The target is a response regulator with a CheY-like receiver domain and a winged-helix DNA-binding domain.

Target sequence: MSCILIAEDERRITAFIDKGLRKYGFSTAIATDGEQAVLMAQSDKFDLLLLDLGLLVKDGWTVLAELRQQGKQLPIIIVTARDDVAEKKVGLQYEANDYLTKPFRFQDLLARVHNHLGSGLMK

Starting minibinder, 86 residues: GETALEMAERLRRRLRRQARRRVRDEEELEEALKDLDKWIAEYERLIRRGELTESRVEAFIRAFDSYGDVFAGAADRLRAIYRRAQ

Predicted starting complex, target first:
């Protein structure tokens, strides 16, 4: 059973993602700010991180950078409402594995999760 | 008057009632209502943070439009909320 860390501070969004992923056989945990996200992701208990860029305390870019500096290779899908045309280029600079732009349908998230499970193991 | 956030919650309630009238399939309706709640929550979050942009508004409109007539009328209201938030 794959375990997914959801780093998102909006309760309605985390509840939606959590319930949907559990319906499809994943286990989940929720980090509601960037410091918690780093702490939990360090445990090596997660197969994938869904990372919101707008996290409180420590923004999602900082979370991504810190985890990669620590050598964490788990797949990271950035979830963002930003319009930045360079989002993919920034993600490649920080070694994110994919992007999902808000608003999204659950099936789009699920497809990306399936595509990236296992991709971070080679680092 | 009515704040952008109050307008967004009013839109959410309106679109929930509209979807219940227009969608007969229970699973389809549940999916639509969950997306509605999630999308309005994020729209409100962007308003609270001063991060809502015209490009993001159009992305939300495309998302609501993907449900066809279920959420008809959402586009104009989302734009009005954005103008109020300026």
């Amino acid at each position: 059973m794959s375990c997914i860390l959801i780093a998102e501070d909006e309760r309605r969004i985390t509840a939606f993602i959590d319930k949907g992923l559990r319906k499809y056989g994943f286990s989940t945990a929720i980090a509601t700010d960037g410091e918690q996200a780093v702490l939990m992701a360090q445990s090596d208990k997660f197969d994938l991180l869904l990372l919101d860029l707008g996290l409180l305390v420590k923004d999602g870019w900082t979370v991504l950078a810190e985890l990669r500096q620590q050598g964490k290779q788990l797949p990271i899908i950035i979830v963002t409402a930003r319009d930045d045309v360079a989002e993919k280029k920034v993600g490649l600079q920080y070694e994110a594995n994919d992007y999902l732009t808000k608003p999204f349908r659950f099936q789009d998230l699920l497809a990306r999760v399936h595509n990236h499970l296992g991709s971070g193991l080679m680092k | 008057g009515e704040t952008a956030l109050e307008m967004a919650e009013r839109l959410r309630r309106r679109l929930r009632r509209q979807a219940r009238r227009r969608v007969r399939d229970e699973e389809e309706l549940e999916e639509a209502l969950k997306d509605l709640d999630k999308w309005i929550a994020e729209y409100e979050r962007l308003i609270r943070r001063g991060e809502l942009t015209e490009s993001r508004v159009e992305a939300f409109i495309r998302a609501f439009d993907s449900y066809g007539d279920v959420f008809a009328g959402a586009a104009d209201r989302l734009r009005a909320i954005y103008r109020r938030a300026q």

All structures and effects of substitutions described here come from computational predictions, not measurements.

Problem: R49, in the binder's second helix, forms a salt bridge with target D9 and a hydrogen bond to the backbone of target G54. What does R49→A do?

Solution: Predicted binding is far weaker, and the starting design remains the incumbent, the best so far. The new design cannot be placed reliably on the target, probably because alanine can supply neither interaction.

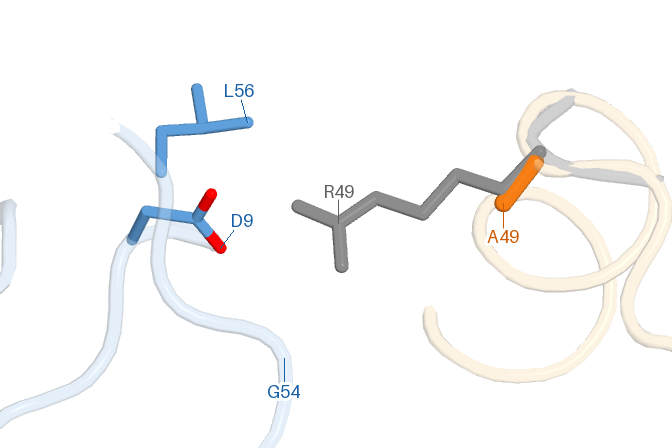
R49→A overlaid on the incumbent's pose, with the old side chain in gray, the new one in orange and target D9, G54 and L56 in blue. Each close-up shows one of several predicted models, with close polar atoms joined by dashes; the discussion ignores those that don't recur across predictions.

Problem: Binder E42, also in helix 2, rests against target I13 and pairs with the charge of target K102. How does E42→K fare?

Solution: The design is predicted to bind much more weakly. No dependable arrangement of the complex emerges, and a likely cause is that attraction to target K102 turns into repulsion.

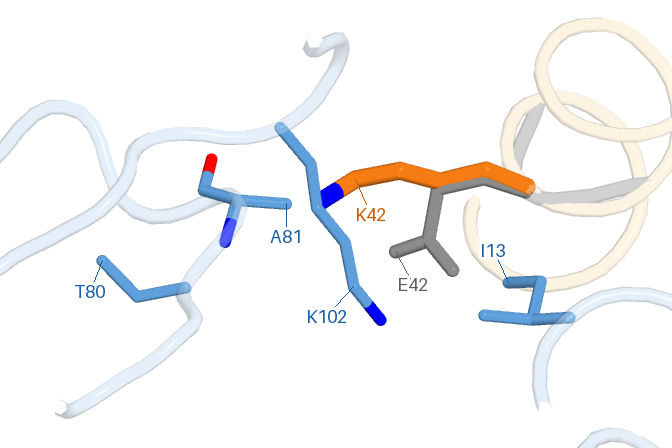
E42→K overlaid on the incumbent's pose, near target I13, T80, A81 and K102.

Problem: Back at the binder arginine that reaches target D9 and G54, what happens with R49→M?

Solution: Predicted binding is again far weaker, and the binder's position is uncertain. Methionine keeps much of arginine's length, which suggests that the charged, hydrogen-bonding tip is what matters.

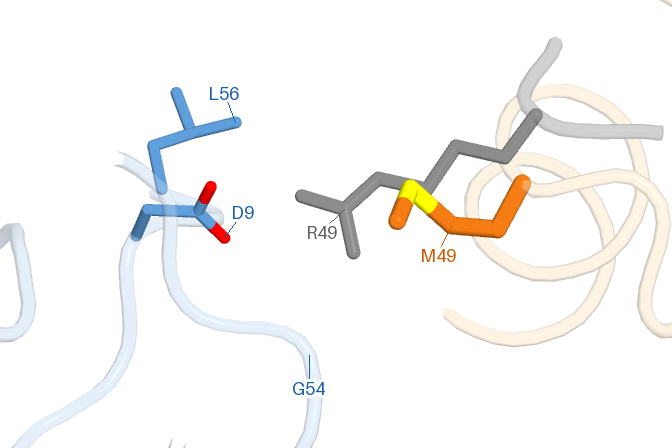
R49→M beside target D9, G54 and L56.

Problem: F60, in binder helix 3, lies against target P103. What is the effect of F60→L?

Solution: Much weaker binding is predicted, with no trustworthy placement. Aromatic rings often stack well on proline, and leucine may be a poor substitute for that flat face.

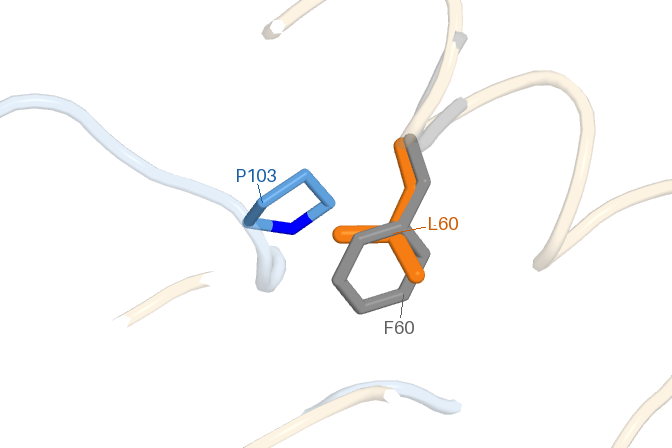
F60→L overlaid on the incumbent's pose, next to target P103.

Problem: E42→D keeps the binder's negative charge beside target I13 and K102 but shortens the side chain by a carbon. How does it compare?

Solution: Predicted binding falls sharply, and the complex has no well-defined geometry. Charge alone seems insufficient: glutamate's length may be needed to reach target K102 while covering I13.

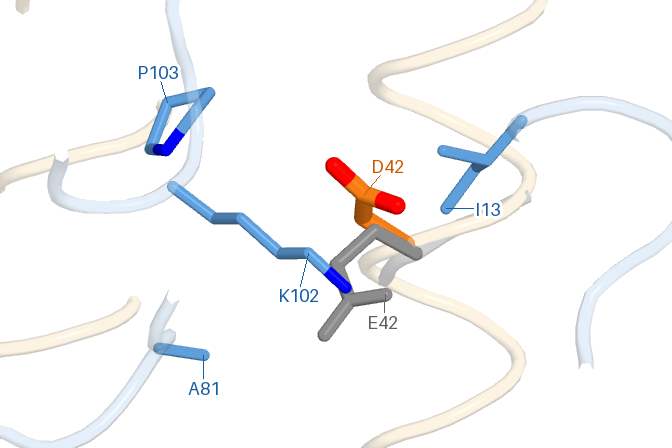
E42→D overlaid on the incumbent's pose, among target I13, A81, K102 and P103.

Problem: Binder Y67, in helix 3, leans on target R105. What follows from Y67→H?

Solution: Predicted binding is about the same, so the incumbent stays. The smaller ring only grazes target R105, hinting that close packing here contributes little.

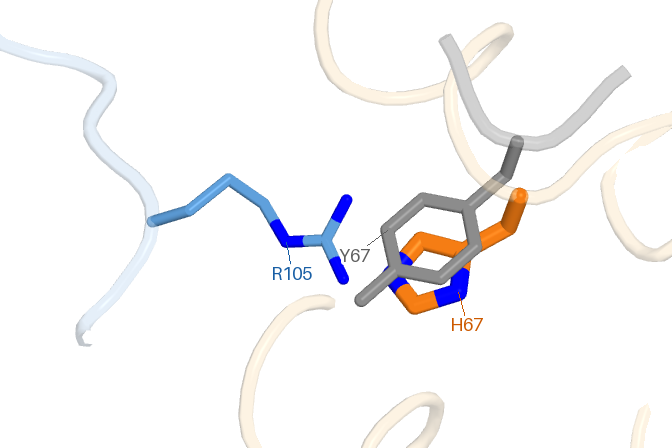
Y67→H next to target R105.

Problem: F60→V puts a small, branched side chain where the binder's ring meets target P103. What is the result?

Solution: The prediction is for far weaker binding, without a reliable bound structure. As with leucine, hydrophobic character apparently cannot make up for the ring's size and shape.

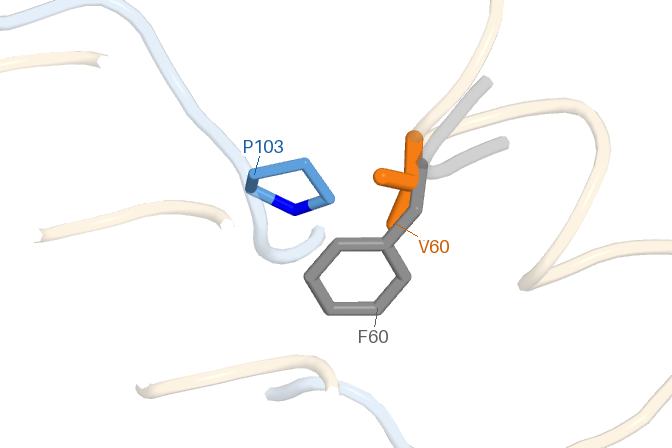
F60→V next to target P103.

Problem: K34, in binder helix 2, lies against target F16. What does K34→F change?

Solution: Predicted binding is far stronger, and this design becomes the incumbent. The phenylalanine keeps contact with target F16 and also reaches G20 and F106, while binder R56 loses its packing against target A81. The gain probably comes from covering a nonpolar patch that suits a ring better than a flexible, charged lysine. K34→F is carried forward.

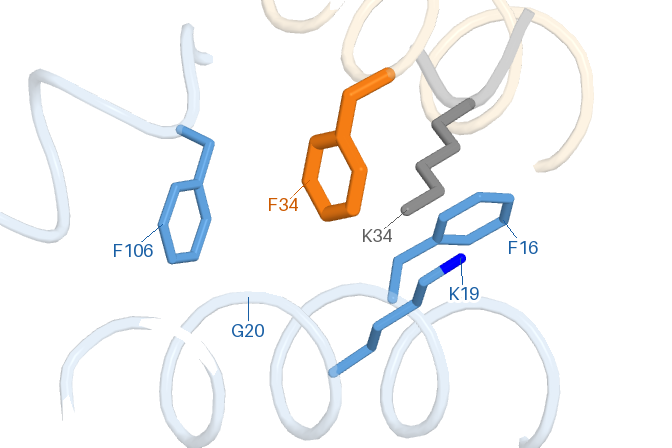
K34→F among target F16, K19, G20 and F106.

Problem: In the new incumbent, W39 of helix 2 sits against target P103, F104 and R105 and hydrogen-bonds to the F104 backbone. How does W39→M fare?

Solution: This design is predicted to bind far more weakly. Methionine retains only the contact with target P103. Binder K38 gains packing against target F104, and binder R45 a salt bridge to target D52, but these apparently cannot replace tryptophan's broad surface and hydrogen bond.

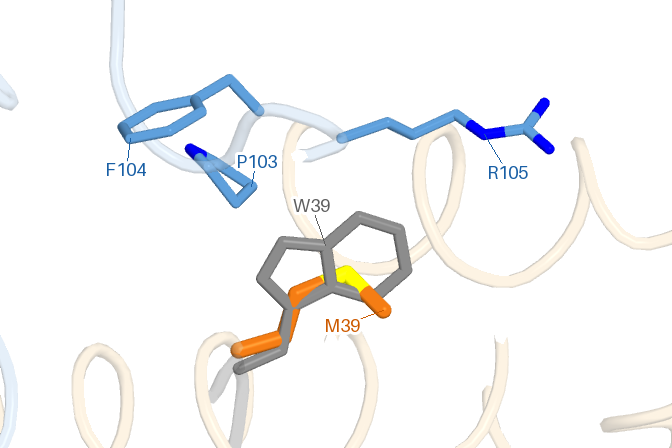
W39→M beside target P103, F104 and R105.

Problem: What if the same binder tryptophan, spanning target P103 to R105, undergoes W39→V?

Solution: Predicted binding is much weaker here too. Valine touches just target P103. The same contacts appear elsewhere as with methionine, along with a salt bridge from binder E42 to target K102, yet the loss of the large ring seems to outweigh them.

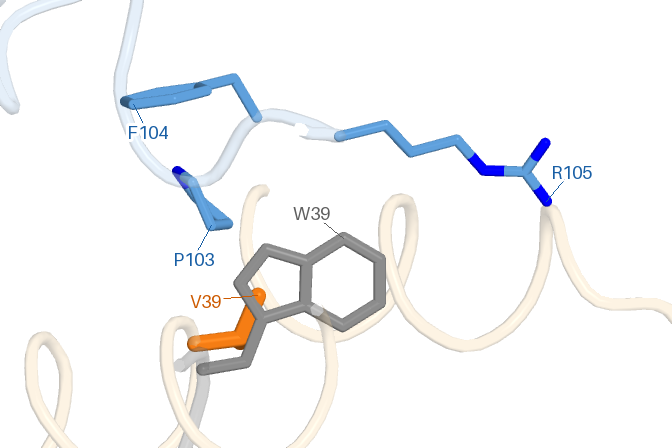
W39→V beside target P103, F104 and R105.

Problem: Binder D37, in helix 2, touches target F16. What happens when D37→G removes its side chain?

Solution: There is little change in predicted binding, and D37 is kept. Glycine hardly reaches target F16, so the aspartate's contact with that ring is probably incidental.

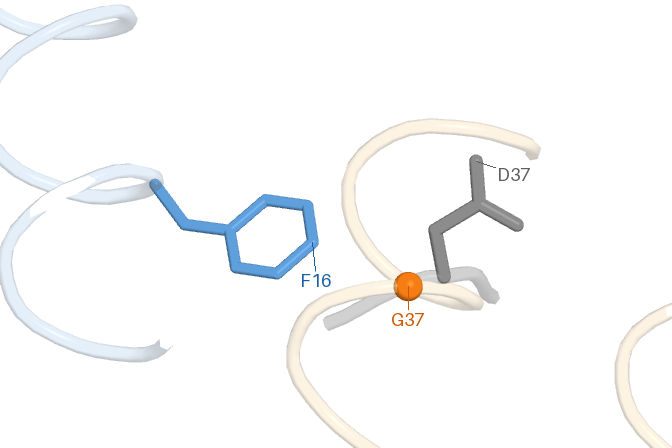
D37→G near target F16.

Problem: S55, in binder helix 3, has no consistent target contact in the incumbent. What does S55→E bring?

Solution: Predicted binding stays about level, and the incumbent holds. The glutamate sits near the like charge of target D83, and binder R49 loses its salt bridge to target D9. Both look unfavorable, so the contacts do not explain the neutral result.

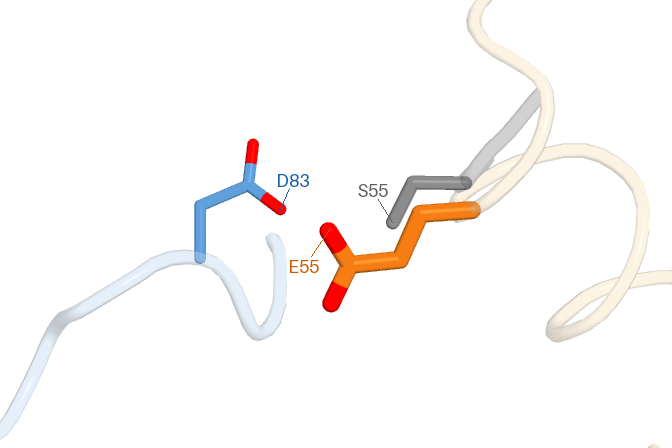
S55→E near target D83.

Problem: Y67→E places an acid where the binder's tyrosine rests on target R105. How does the design respond?

Solution: Predicted binding is essentially unchanged, so tyrosine stays. The glutamate does form a salt bridge with target R105, but the cost of drawing charges out of water and losing the ring's packing may cancel the benefit.

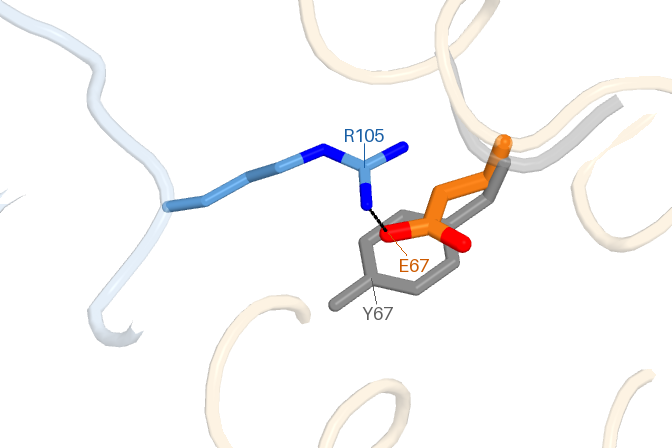
Y67→E next to target R105.

Problem: Neighboring binder S66, in helix 3, only brushes target R105 in the incumbent. What comes of S66→D?

Solution: The design roughly ties the incumbent in predicted binding and is set aside. D66 makes a salt bridge and a backbone hydrogen bond to target R105. Elsewhere, binder R45 pairs with target D52, while binder R62 approaches the like-charged target R82. These effects may offset each other, or each may be small.

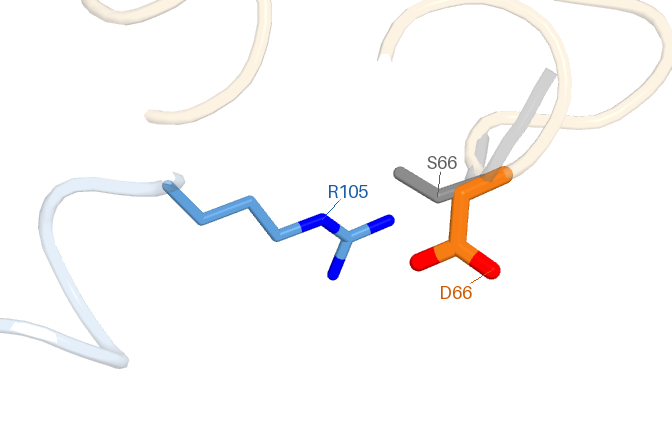
S66→D next to target R105.

Problem: With Y67→M, the binder ring lying on target R105 becomes a flexible, nonpolar chain. Does it matter?

Solution: Predicted binding is much the same, leaving the incumbent in place. Methionine also rests against target R105, and binder R56 picks up a salt bridge to target D84. With histidine, glutamate and methionine all tolerated, position 67 appears to have little chemical preference.

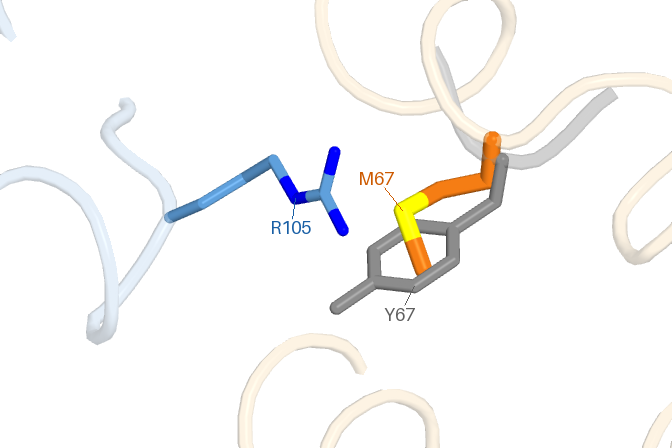
Y67→M next to target R105.

Problem: Binder K38, in helix 2, contacts target F16 and hydrogen-bonds to the backbone of target F104. What is the effect of K38→Y?

Solution: Stronger binding is predicted, making this the incumbent, with K38→Y carried forward alongside K34→F. Tyrosine gives up the hydrogen bond but nestles against target I13, F16 and F104. Binder A41 now meets target F16 and binder E42 pairs with target K102, although binder R12 comes close to the target's own R12. Fuller coverage of the hydrophobic surface is the likeliest reason for the gain.

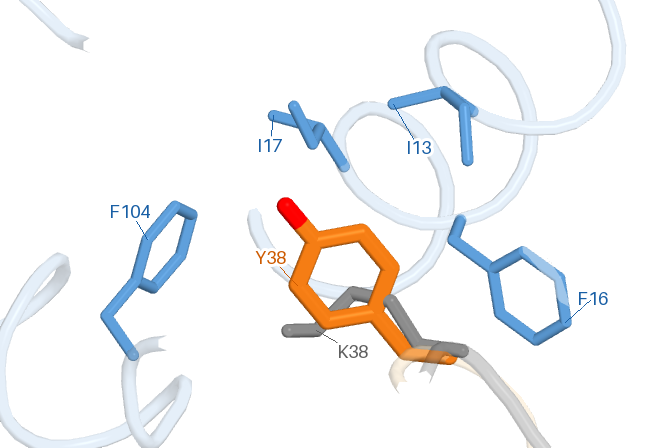
K38→Y among target I13, F16, I17 and F104.

Problem: A41, in binder helix 2, now touches target R12 and F16. What does the bulkier A41→L do?

Solution: Predicted binding is comparable, and alanine is retained. Leucine meets the same target residues, so its bulk seems to add little. Target R12 also loses both its salt bridge with binder E9 and its unfavorable closeness to binder R12, changes that may balance out.

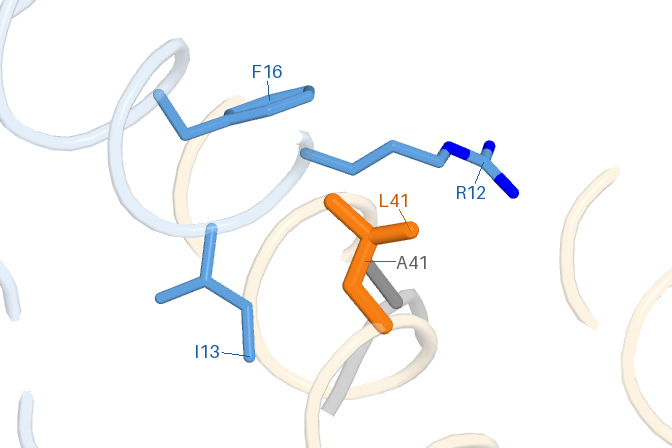
A41→L beside target R12, I13 and F16.

Problem: Binder F60 still lies against target P103. How does F60→L fare with F34 and Y38 in the binder?

Solution: Predicted binding is far weaker than the incumbent's. This time leucine is modelled against target P103, and binder F34 gains contact with target K19, so the contacts alone do not explain the drop. A need for an aromatic face on the proline would fit every substitution tried at this position.

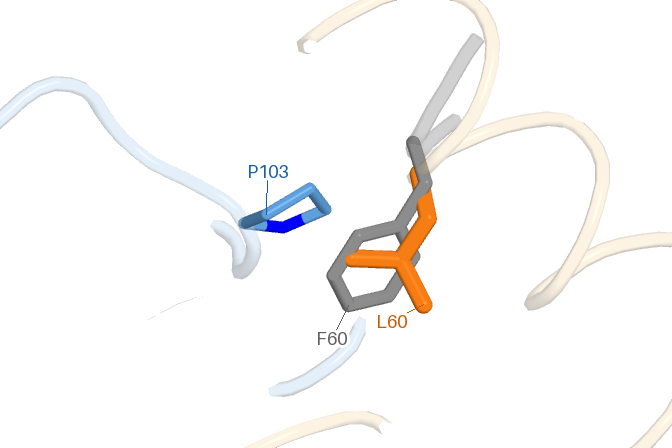
F60→L next to target P103.

The best design overall combines K34→F and K38→Y, and its predicted binding is far stronger than that of the starting design.

Final sequence: GETALEMAERLRRRLRRQARRRVRDEEELEEALFDLDYWIAEYERLIRRGELTESRVEAFIRAFDSYGDVFAGAADRLRAIYRRAQ

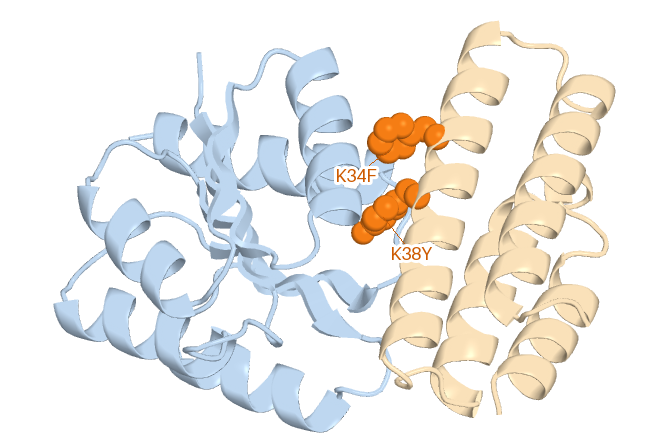
The whole final complex, with the target in pale blue, the binder in pale orange and the side chains changed by K34→F and K38→Y as orange spheres.

The predictions favor a binder that covers this target's nonpolar surface with aromatic side chains. Binder F34 and Y38 share target F16, with F34 extending to target G20 and F106 and Y38 to target I13 and F104. Binder W39 spans target P103 to R105 and adds a hydrogen bond to the backbone there, while binder F60 meets target P103. Smaller, nonaromatic replacements at 39 and 60 are best avoided, even hydrophobic ones.

The predictions also favor charges with the right sign and reach: glutamate at binder position 42 for target K102, and arginine at 49 for the acidic loop around target D9 and E10. In the starting design, reversing or shortening the glutamate, or removing the arginine's charge, is very costly. Binder positions 37, 41, 55, 66 and 67 tolerate the substitutions tried, and extra salt bridges to target R105 bring no clear benefit. The gains in predicted binding come from replacing lysines with rings where the binder faces target F16.